User: The target is an OsmC family protein from Hyphomicrobiales.

Target sequence: MATSVHLTSTSGVFQEIEARQHRMTADEPTNNHGTDKGPAPYELLLASLAACSSATLRMYSDRKGFALGTITADLAFKRDRDGNESIERVISFSEKPTEEQMERIRDIIEKTPVTKTLKRGTPITTRFE

Starting minibinder: MLEEIRAELAKASSIPEEAKDRAEAEIEAIYDEAERLGGGDPRVAEDADDEVFLRLLEFKMEKLNDEARSFFQWFQNN

Computed backbone of the complex, before any changes:
Amino acid sequence: MATSVHLTSTSGVFQEIEARQHRMTADEPTNNHGTDKGPAPYELLLASLAACSSATLRMYSDRKGFALGTITADLAFKRDRDGNESIERVISFSEKPTEEQMERIRDIIEKTPVTKTLKRGTPITTRFE
Amino acid sequence: MLEEIRAELAKASSIPEEAKDRAEAEIEAIYDEAERLGGGDPRVAEDADDEVFLRLLEFKMEKLNDEARSFFQWFQNN
Repeated sequence: MATSVHLTSTSGVFQEIEARQHRMTADEPTNNHGTDKGPAPYELLLASLAACSSATLRMYSDRKGFALGTITADLAFKRDRDGNESIERVISFSEKPTEEQMERIRDIIEKTPVTKTLKRGTPITTRFE
Repeated sequence: MLEEIRAELAKASSIPEEAKDRAEAEIEAIYDEAERLGGGDPRVAEDADDEVFLRLLEFKMEKLNDEARSFFQWFQNN
């Protein structure tokens, strides 16, 4: 009972991806060797973090009995000239929490499952069959 | 709350006992620390609830099954 995805690519950098019963694609922009028929790999990384961030905040606010309204998340991957990588995550709510609730949210957002995994890093094992 | 969590988690028979035991032990440690730091202090109690919420969210996401989702829904409402 593990989270998994299945990917096939028959040519180029266009990929078809399955996650349970869901289908999605990945590609690159045309100016970066792709056909622009799906998000690029790092865009998918940011999308997974954005989705986890938003869902966690929704479930948290629901448990605590306050409303956030529409959650908007804008994320950017950045690499500076020294090669340091970072992700900027900007989140807004159409219904504003109190300052006390924001204090809790600021703490919770750093501890969402995907956030923790990205901050820690995780072993990746590879085999070819 | 720990006893309620244990009873509710026991209903999830498709989840391996070792996984449930690990989650329960971690949650017990959270509540034990909160009691040690200031039993009855509302802020300490709320800190513990936030920590349990985060741990159970991880548990739900690791298992991706109907019983883990049902358990988390129960926790959300209790």

All structures and outcomes here come from computed predictions, not from measurements.

Binder Ser14, in a loop, has no steady target contact. Binder Asp50, on helix 3, hydrogen-bonds to target Tyr60, rests against Tyr60 and Ile108, and salt-bridges Lys64 and Arg104. With S14D and D50L, is predicted binding tightened or loosened?

Advisor: Loosened, by the look of the prediction. Leu50 still touches target Tyr60 and Ile108 but cannot form the hydrogen bond or salt bridges. That loss is the likelier cause, though the mutations are not separated.

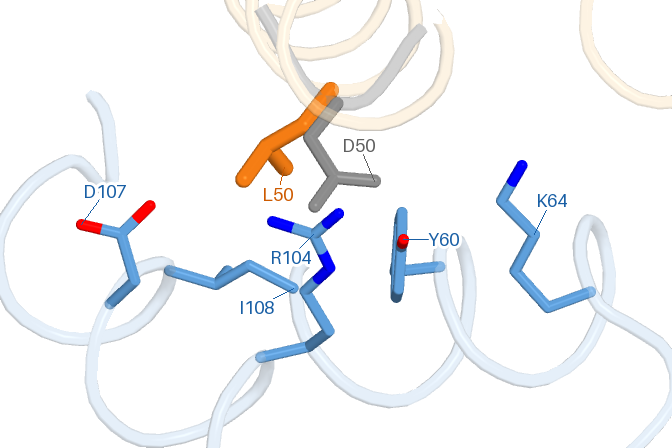
D50L, with the old side chain gray, the new one orange, and target Tyr60, Lys64, Arg104 and Ile108 blue. Throughout, dashed lines are the polar contacts of just the one model drawn; some don't hold up in repeat predictions, and the text doesn't count them.

User: On binder helix 3, Asp49 pairs with target Arg63 and Lys64, while Leu54 lies against target Ile108 and Lys111. What consequence do D49L and L54R have?

Advisor: Predicted binding becomes much weaker. The mutant cannot be placed reliably, so its contacts are unknown. Removing an acid and adding a base plausibly suits this positively charged surface poorly.

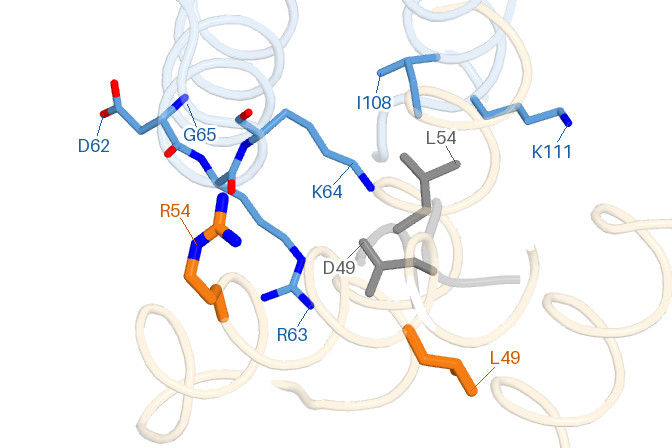
D49L and L54R laid onto the parent's pose, near target Arg63, Lys64, Ile108 and Lys111.

User: D50E lengthens the binder's acid between target Lys64 and Arg104, and N78D changes its terminal residue, which grazes target Arg63. Is predicted affinity left intact?

Advisor: No, computed affinity drops sharply, and no dependable binding arrangement emerges. Glutamate keeps the charge, so length may matter at binder position 50, although N78D could contribute.

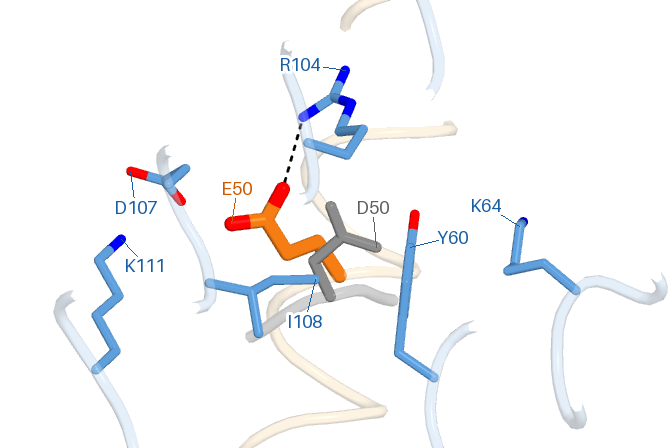
D50E with target Tyr60, Lys64, Arg104 and Ile108.

User: Binder Phe53, on helix 3, nestles among target Thr56, Met59, Tyr60 and Arg63. True or false: compared with the parent, F53Q changes predicted binding very little.

Advisor: False; modelled binding deteriorates greatly, leaving the binder's position uncertain. This single mutation suggests that the patch needs the broad nonpolar face of a ring, which glutamine lacks.

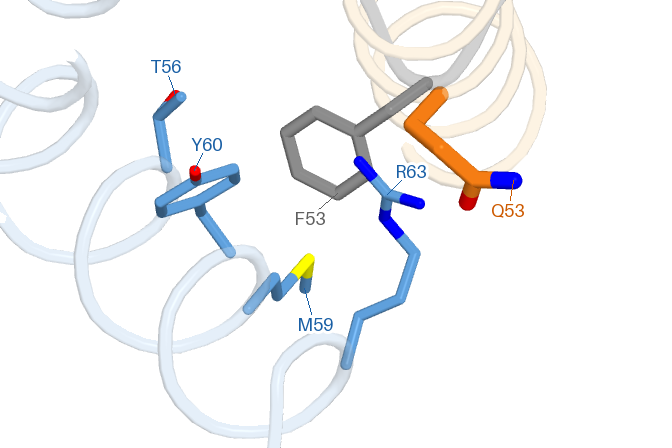
F53Q with target Thr56, Met59, Tyr60 and Arg63.

User: Binder Leu54 touches target Ile108 and Lys111. A helical turn along, binder Glu58 touches target Pro113 and salt-bridges Lys116. Rate L54F with E58Q.

Advisor: Very harmful to predicted binding. Phe54 keeps leucine's partners, but Gln58 has no lasting contact. Binder Asp50 also loses target Ile108, and binder Leu57 and Gln76 lose target Met59. The bulkier ring may disturb the helix's fit, with the missing salt bridge possibly adding to the cost.

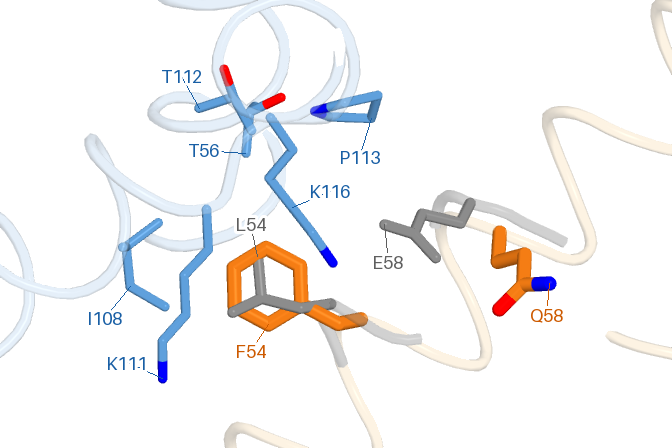
L54F and E58Q with target Ile108, Lys111, Pro113 and Lys116.

User: Thinking about D50Q with L54F, where both original binder residues lean on target Ile108. Worth it?

Advisor: Probably not; binding is predicted to fall steeply. There is no trustworthy structure to read contacts from. Neutral glutamine cannot replace the aspartate's salt bridges, and phenylalanine may again be too bulky.

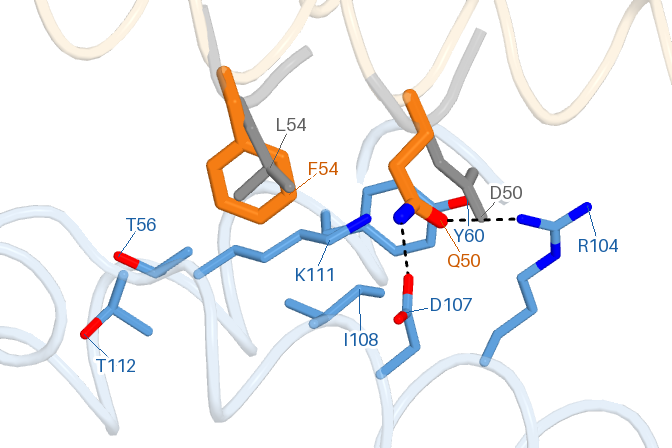
D50Q and L54F with target Tyr60, Arg104, Ile108 and Lys111.

User: Binder Glu46, on helix 3, pairs with target Arg104 close to Glu100. Binder Phe75, on helix 4, lies against target Arg63 and makes a backbone hydrogen bond to it. Do E46M and F75D tighten or loosen predicted binding?

Advisor: They are predicted to loosen it greatly. Met46 still touches target Arg104, but Asp75 disengages, the binder shifts, and its Leu57, Phe72 and Gln76 all lose target Met59. Removing the ring may unseat helix 4, though either mutation could be responsible.

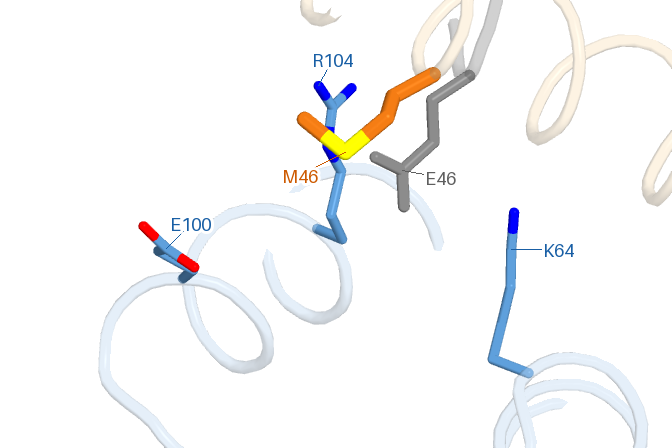
E46M with target Lys64, Glu100 and Arg104.

User: Binder Lys63, at the end of helix 3, only brushes target Met1, as binder Asn78 does target Arg63. What consequence do K63V and N78F have?

Advisor: Computed binding becomes weaker. Both new side chains settle against those target residues, but binder Phe72 loses target Met59 and binder Phe75 loses target Arg63. The added packing seems to come at the expense of helix 4's existing contacts.

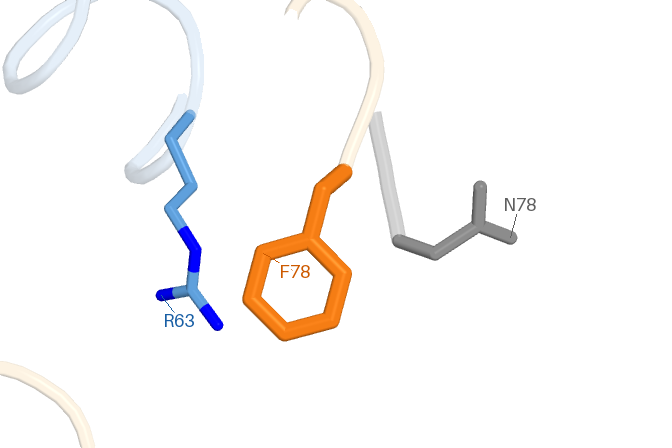
N78F beside target Arg63, with the parent laid onto the mutant's pose.

User: Binder Glu62, on helix 3, hardly reaches target Met1. Does E62H leave predicted affinity intact?

Advisor: Yes, modelled affinity is essentially intact. His62 only skims target Met1 and Ala2, so this peripheral position probably contributes little.

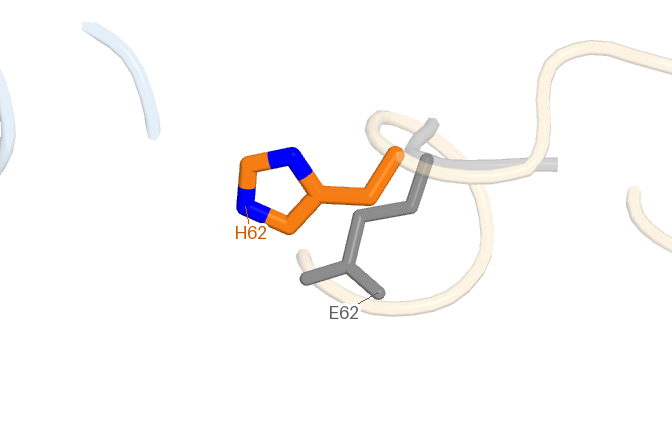
E62H, with no target residue close enough to draw.

User: True or false: K63Q, replacing the binder lysine that brushes target Met1, changes predicted binding very little.

Advisor: False; predicted binding improves, and this mutant becomes the parent. Gln63 makes just as faint a contact with target Met1, so the contacts do not explain the gain.

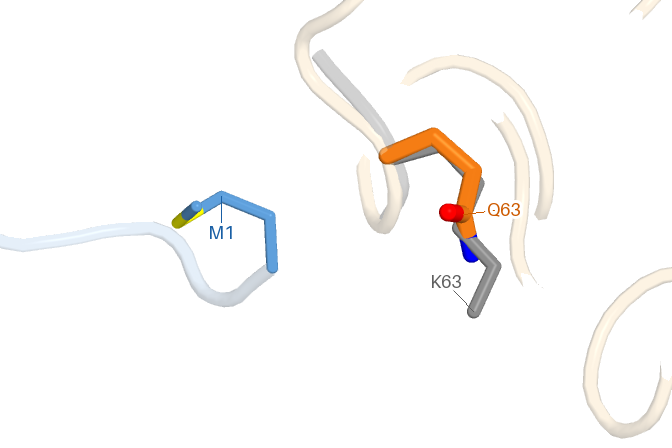
K63Q beside target Met1.

User: Binder Gln76, on helix 4, hydrogen-bonds to the backbone of target Met59. Rate Q76M.

Advisor: Neutral, the prediction suggests, so it is not kept. Met76 rests against target Met59 and Arg63, and that packing may offset the lost hydrogen bond.

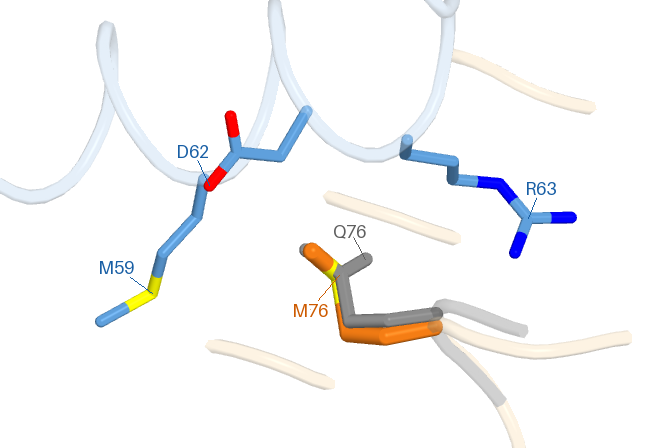
Q76M with target Met59, Asp62 and Arg63.

User: Binder Leu57, on helix 3, contacts target Thr56, Met59 and Pro113. Binder Leu64, in the following loop, touches target Thr3. Thinking about L57V with L64Q. Worth it?

Advisor: Probably, yes. A gain in binding is predicted, and both mutations join K63Q in the parent. Val57 keeps target Met59 and Pro113 while giving up Thr56, and Gln64 hydrogen-bonds to target Thr3. A smaller nonpolar residue may fit more easily, and an amide suits threonine's polarity, but neither mutation can be credited alone.

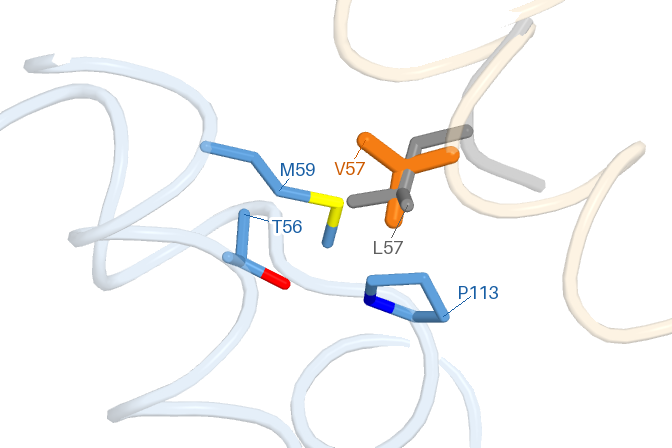
L57V with target Thr56, Met59 and Pro113.

User: In this parent, binder Gln76 bonds to the backbone of target Met59 and also touches Arg63. With Q76N, is predicted binding tightened or loosened?

Advisor: Seemingly neither, and the parent stays. Asn76 preserves both interactions, and binder Lys60 now meets target Met59. The shorter amide apparently does the same job.

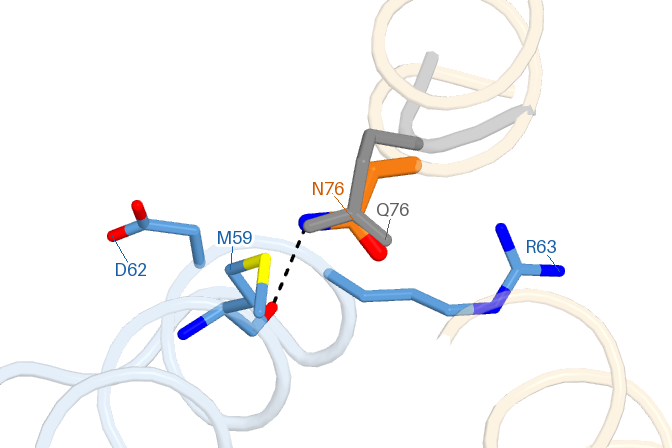
Q76N with target Met59, Asp62 and Arg63.

User: Binder Asp49 salt-bridges target Arg63 and Lys64, and binder Leu54 sits against target Ile108 and Lys111. What consequence do D49W and L54Q have?

Advisor: Binding is expected to become much weaker. Trp49 lies across target Tyr60, Arg63 and Lys64, while Gln54 keeps leucine's neighbours and bonds to the backbone of target Ile108. However, the aspartate's salt bridges vanish, and binder Phe53 and Phe75 lose their packing against target Arg63. The new contacts probably cannot repay those losses or the cost of burying an amide.

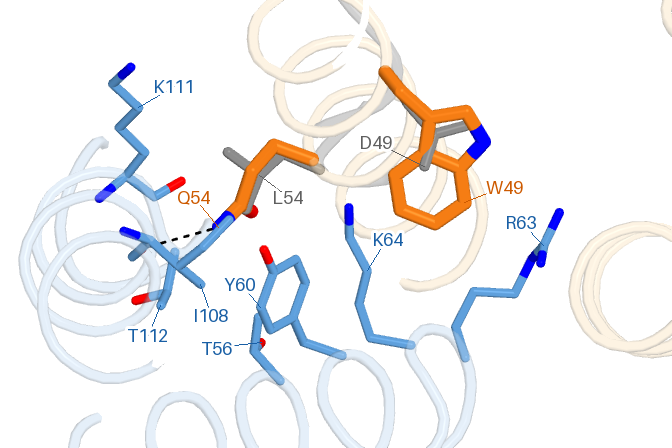
D49W and L54Q with target Tyr60, Arg63, Lys64, Ile108 and Lys111.

User: On binder helix 3, Arg43 pairs with target Glu103 and touches the like-charged Arg104, while Glu58 pairs with target Lys116. Do R43K and E58K leave predicted affinity intact?

Advisor: Yes, computed affinity is about the same, and neither is kept. Lys43 has no stable partner, Lys58 touches target Pro113, and binder Gln64 loses its bond to target Thr3. The old salt bridges look dispensable, though a new one from binder Glu51 to target Lys111 may compensate.

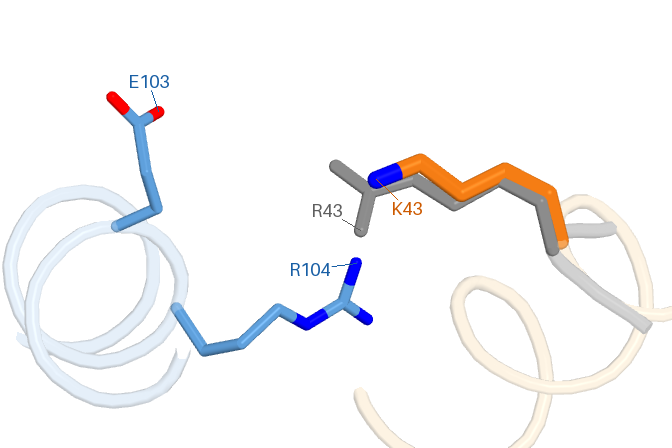
R43K with target Glu103 and Arg104.

User: Binder Glu46 salt-bridges target Arg104 but sits near target Glu100. True or false: E46R changes predicted binding very little.

Advisor: True, so the parent stands. Arg46 still lies against target Arg104 despite their like charges, and binder Glu51 again pairs with target Lys111. With both an acid and a base nearby, position 46 may have little charge preference.

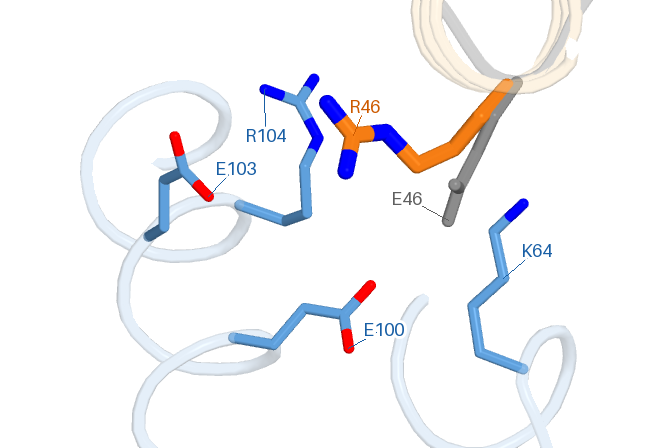
E46R with target Lys64, Glu100, Glu103 and Arg104.

User: Binder Asp50 links target Tyr60, Lys64 and Arg104, and binder Phe53 covers target Thr56, Met59, Tyr60 and Arg63. Rate D50E with F53Y.

Advisor: Very harmful, by the prediction. Glu50 keeps the bridge to target Arg104 but loses Tyr60 and Lys64 and approaches the negative Asp107. Tyr53 bonds to the backbone of target Thr56 and Tyr60 but loses Arg63. Both mutants carrying D50E fare badly, suggesting that the longer acid fits poorly, though the added hydroxyl may also hurt.

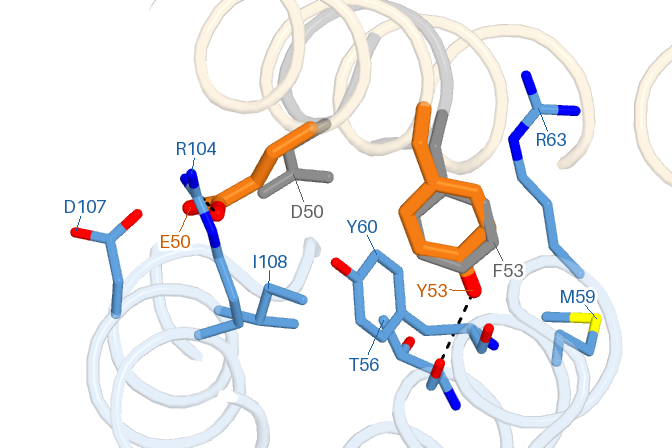
D50E and F53Y with target Thr56, Tyr60, Arg104 and Asp107.

User: Thinking about E17Q on binder helix 2, where the glutamate has no consistent target contact. Worth it?

Advisor: Not for binding; no change is expected, and it is not kept. Gln17 also finds no partner, presumably because it lies away from the interface.

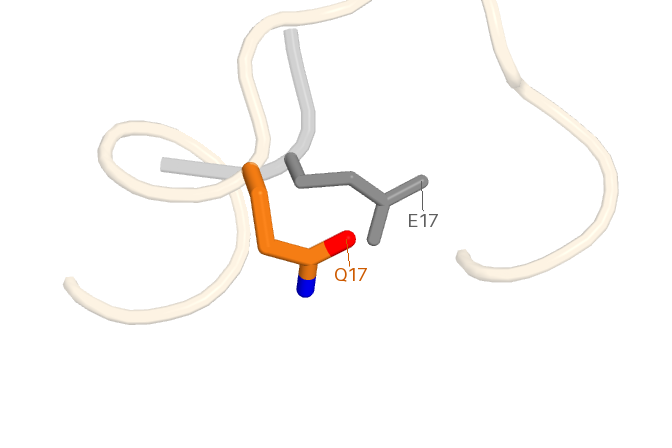
E17Q, with no target residue near enough to show.

User: Binder Glu18, also on helix 2, has no steady partner, whereas binder Asp50 engages target Tyr60, Lys64, Arg104 and Ile108. With E18D and D50T, is predicted binding tightened or loosened?

Advisor: Loosened, as modelled. Thr50 retains only target Ile108. New salt bridges from binder Glu46 and Glu51 to target Lys64 and Lys111, respectively, apparently cannot replace the aspartate's network, although an effect of E18D is not excluded.

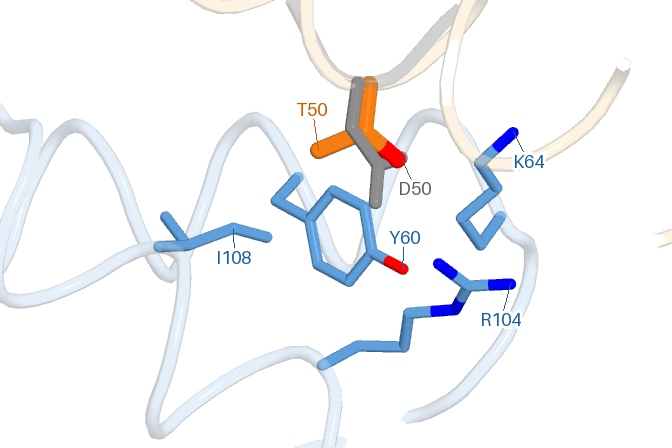
D50T with target Tyr60, Lys64, Arg104 and Ile108.

User: Which design comes out best, and what does this target want from a binder?

Advisor: The best predicted binder carries K63Q, L57V and L64Q: MLEEIRAELAKASSIPEEAKDRAEAEIEAIYDEAERLGGGDPRVAEDADDEVFLRLVEFKMEQQNDEARSFFQWFQNN

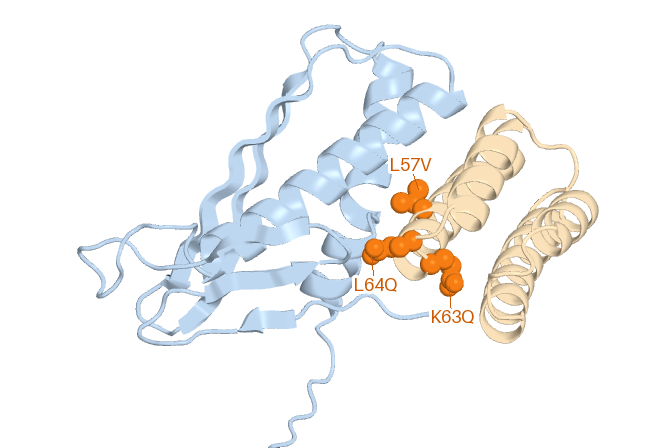
The whole complex, with the target pale blue, the binder pale orange, and the side chains changed by L57V, K63Q and L64Q as orange spheres.

The predictions favor an interface carried by binder helix 3, with acids facing target Arg63, Lys64 and Arg104 beside a nonpolar patch. Binder Phe53 has the most direct support, since glutamine alone there brings a large predicted loss. Aspartate at binder positions 49 and 50 and leucine at 54 also look important: every mutant replacing them fares worse, though each carries two mutations.

Further along the binder, the predictions favor glutamine at 63, and valine at 57 together with glutamine at 64. On helix 4, Phe72 and Phe75 seem worth keeping against target Met59 and Arg63. Binder positions 17, 43, 46, 58, 62 and 76 each tolerate a substitution without predicted gain.

The changes to avoid in the binder appear to be neutralizing Asp49, neutralizing or lengthening Asp50, removing the ring at 53, and putting a bulkier, polar or charged residue at 54.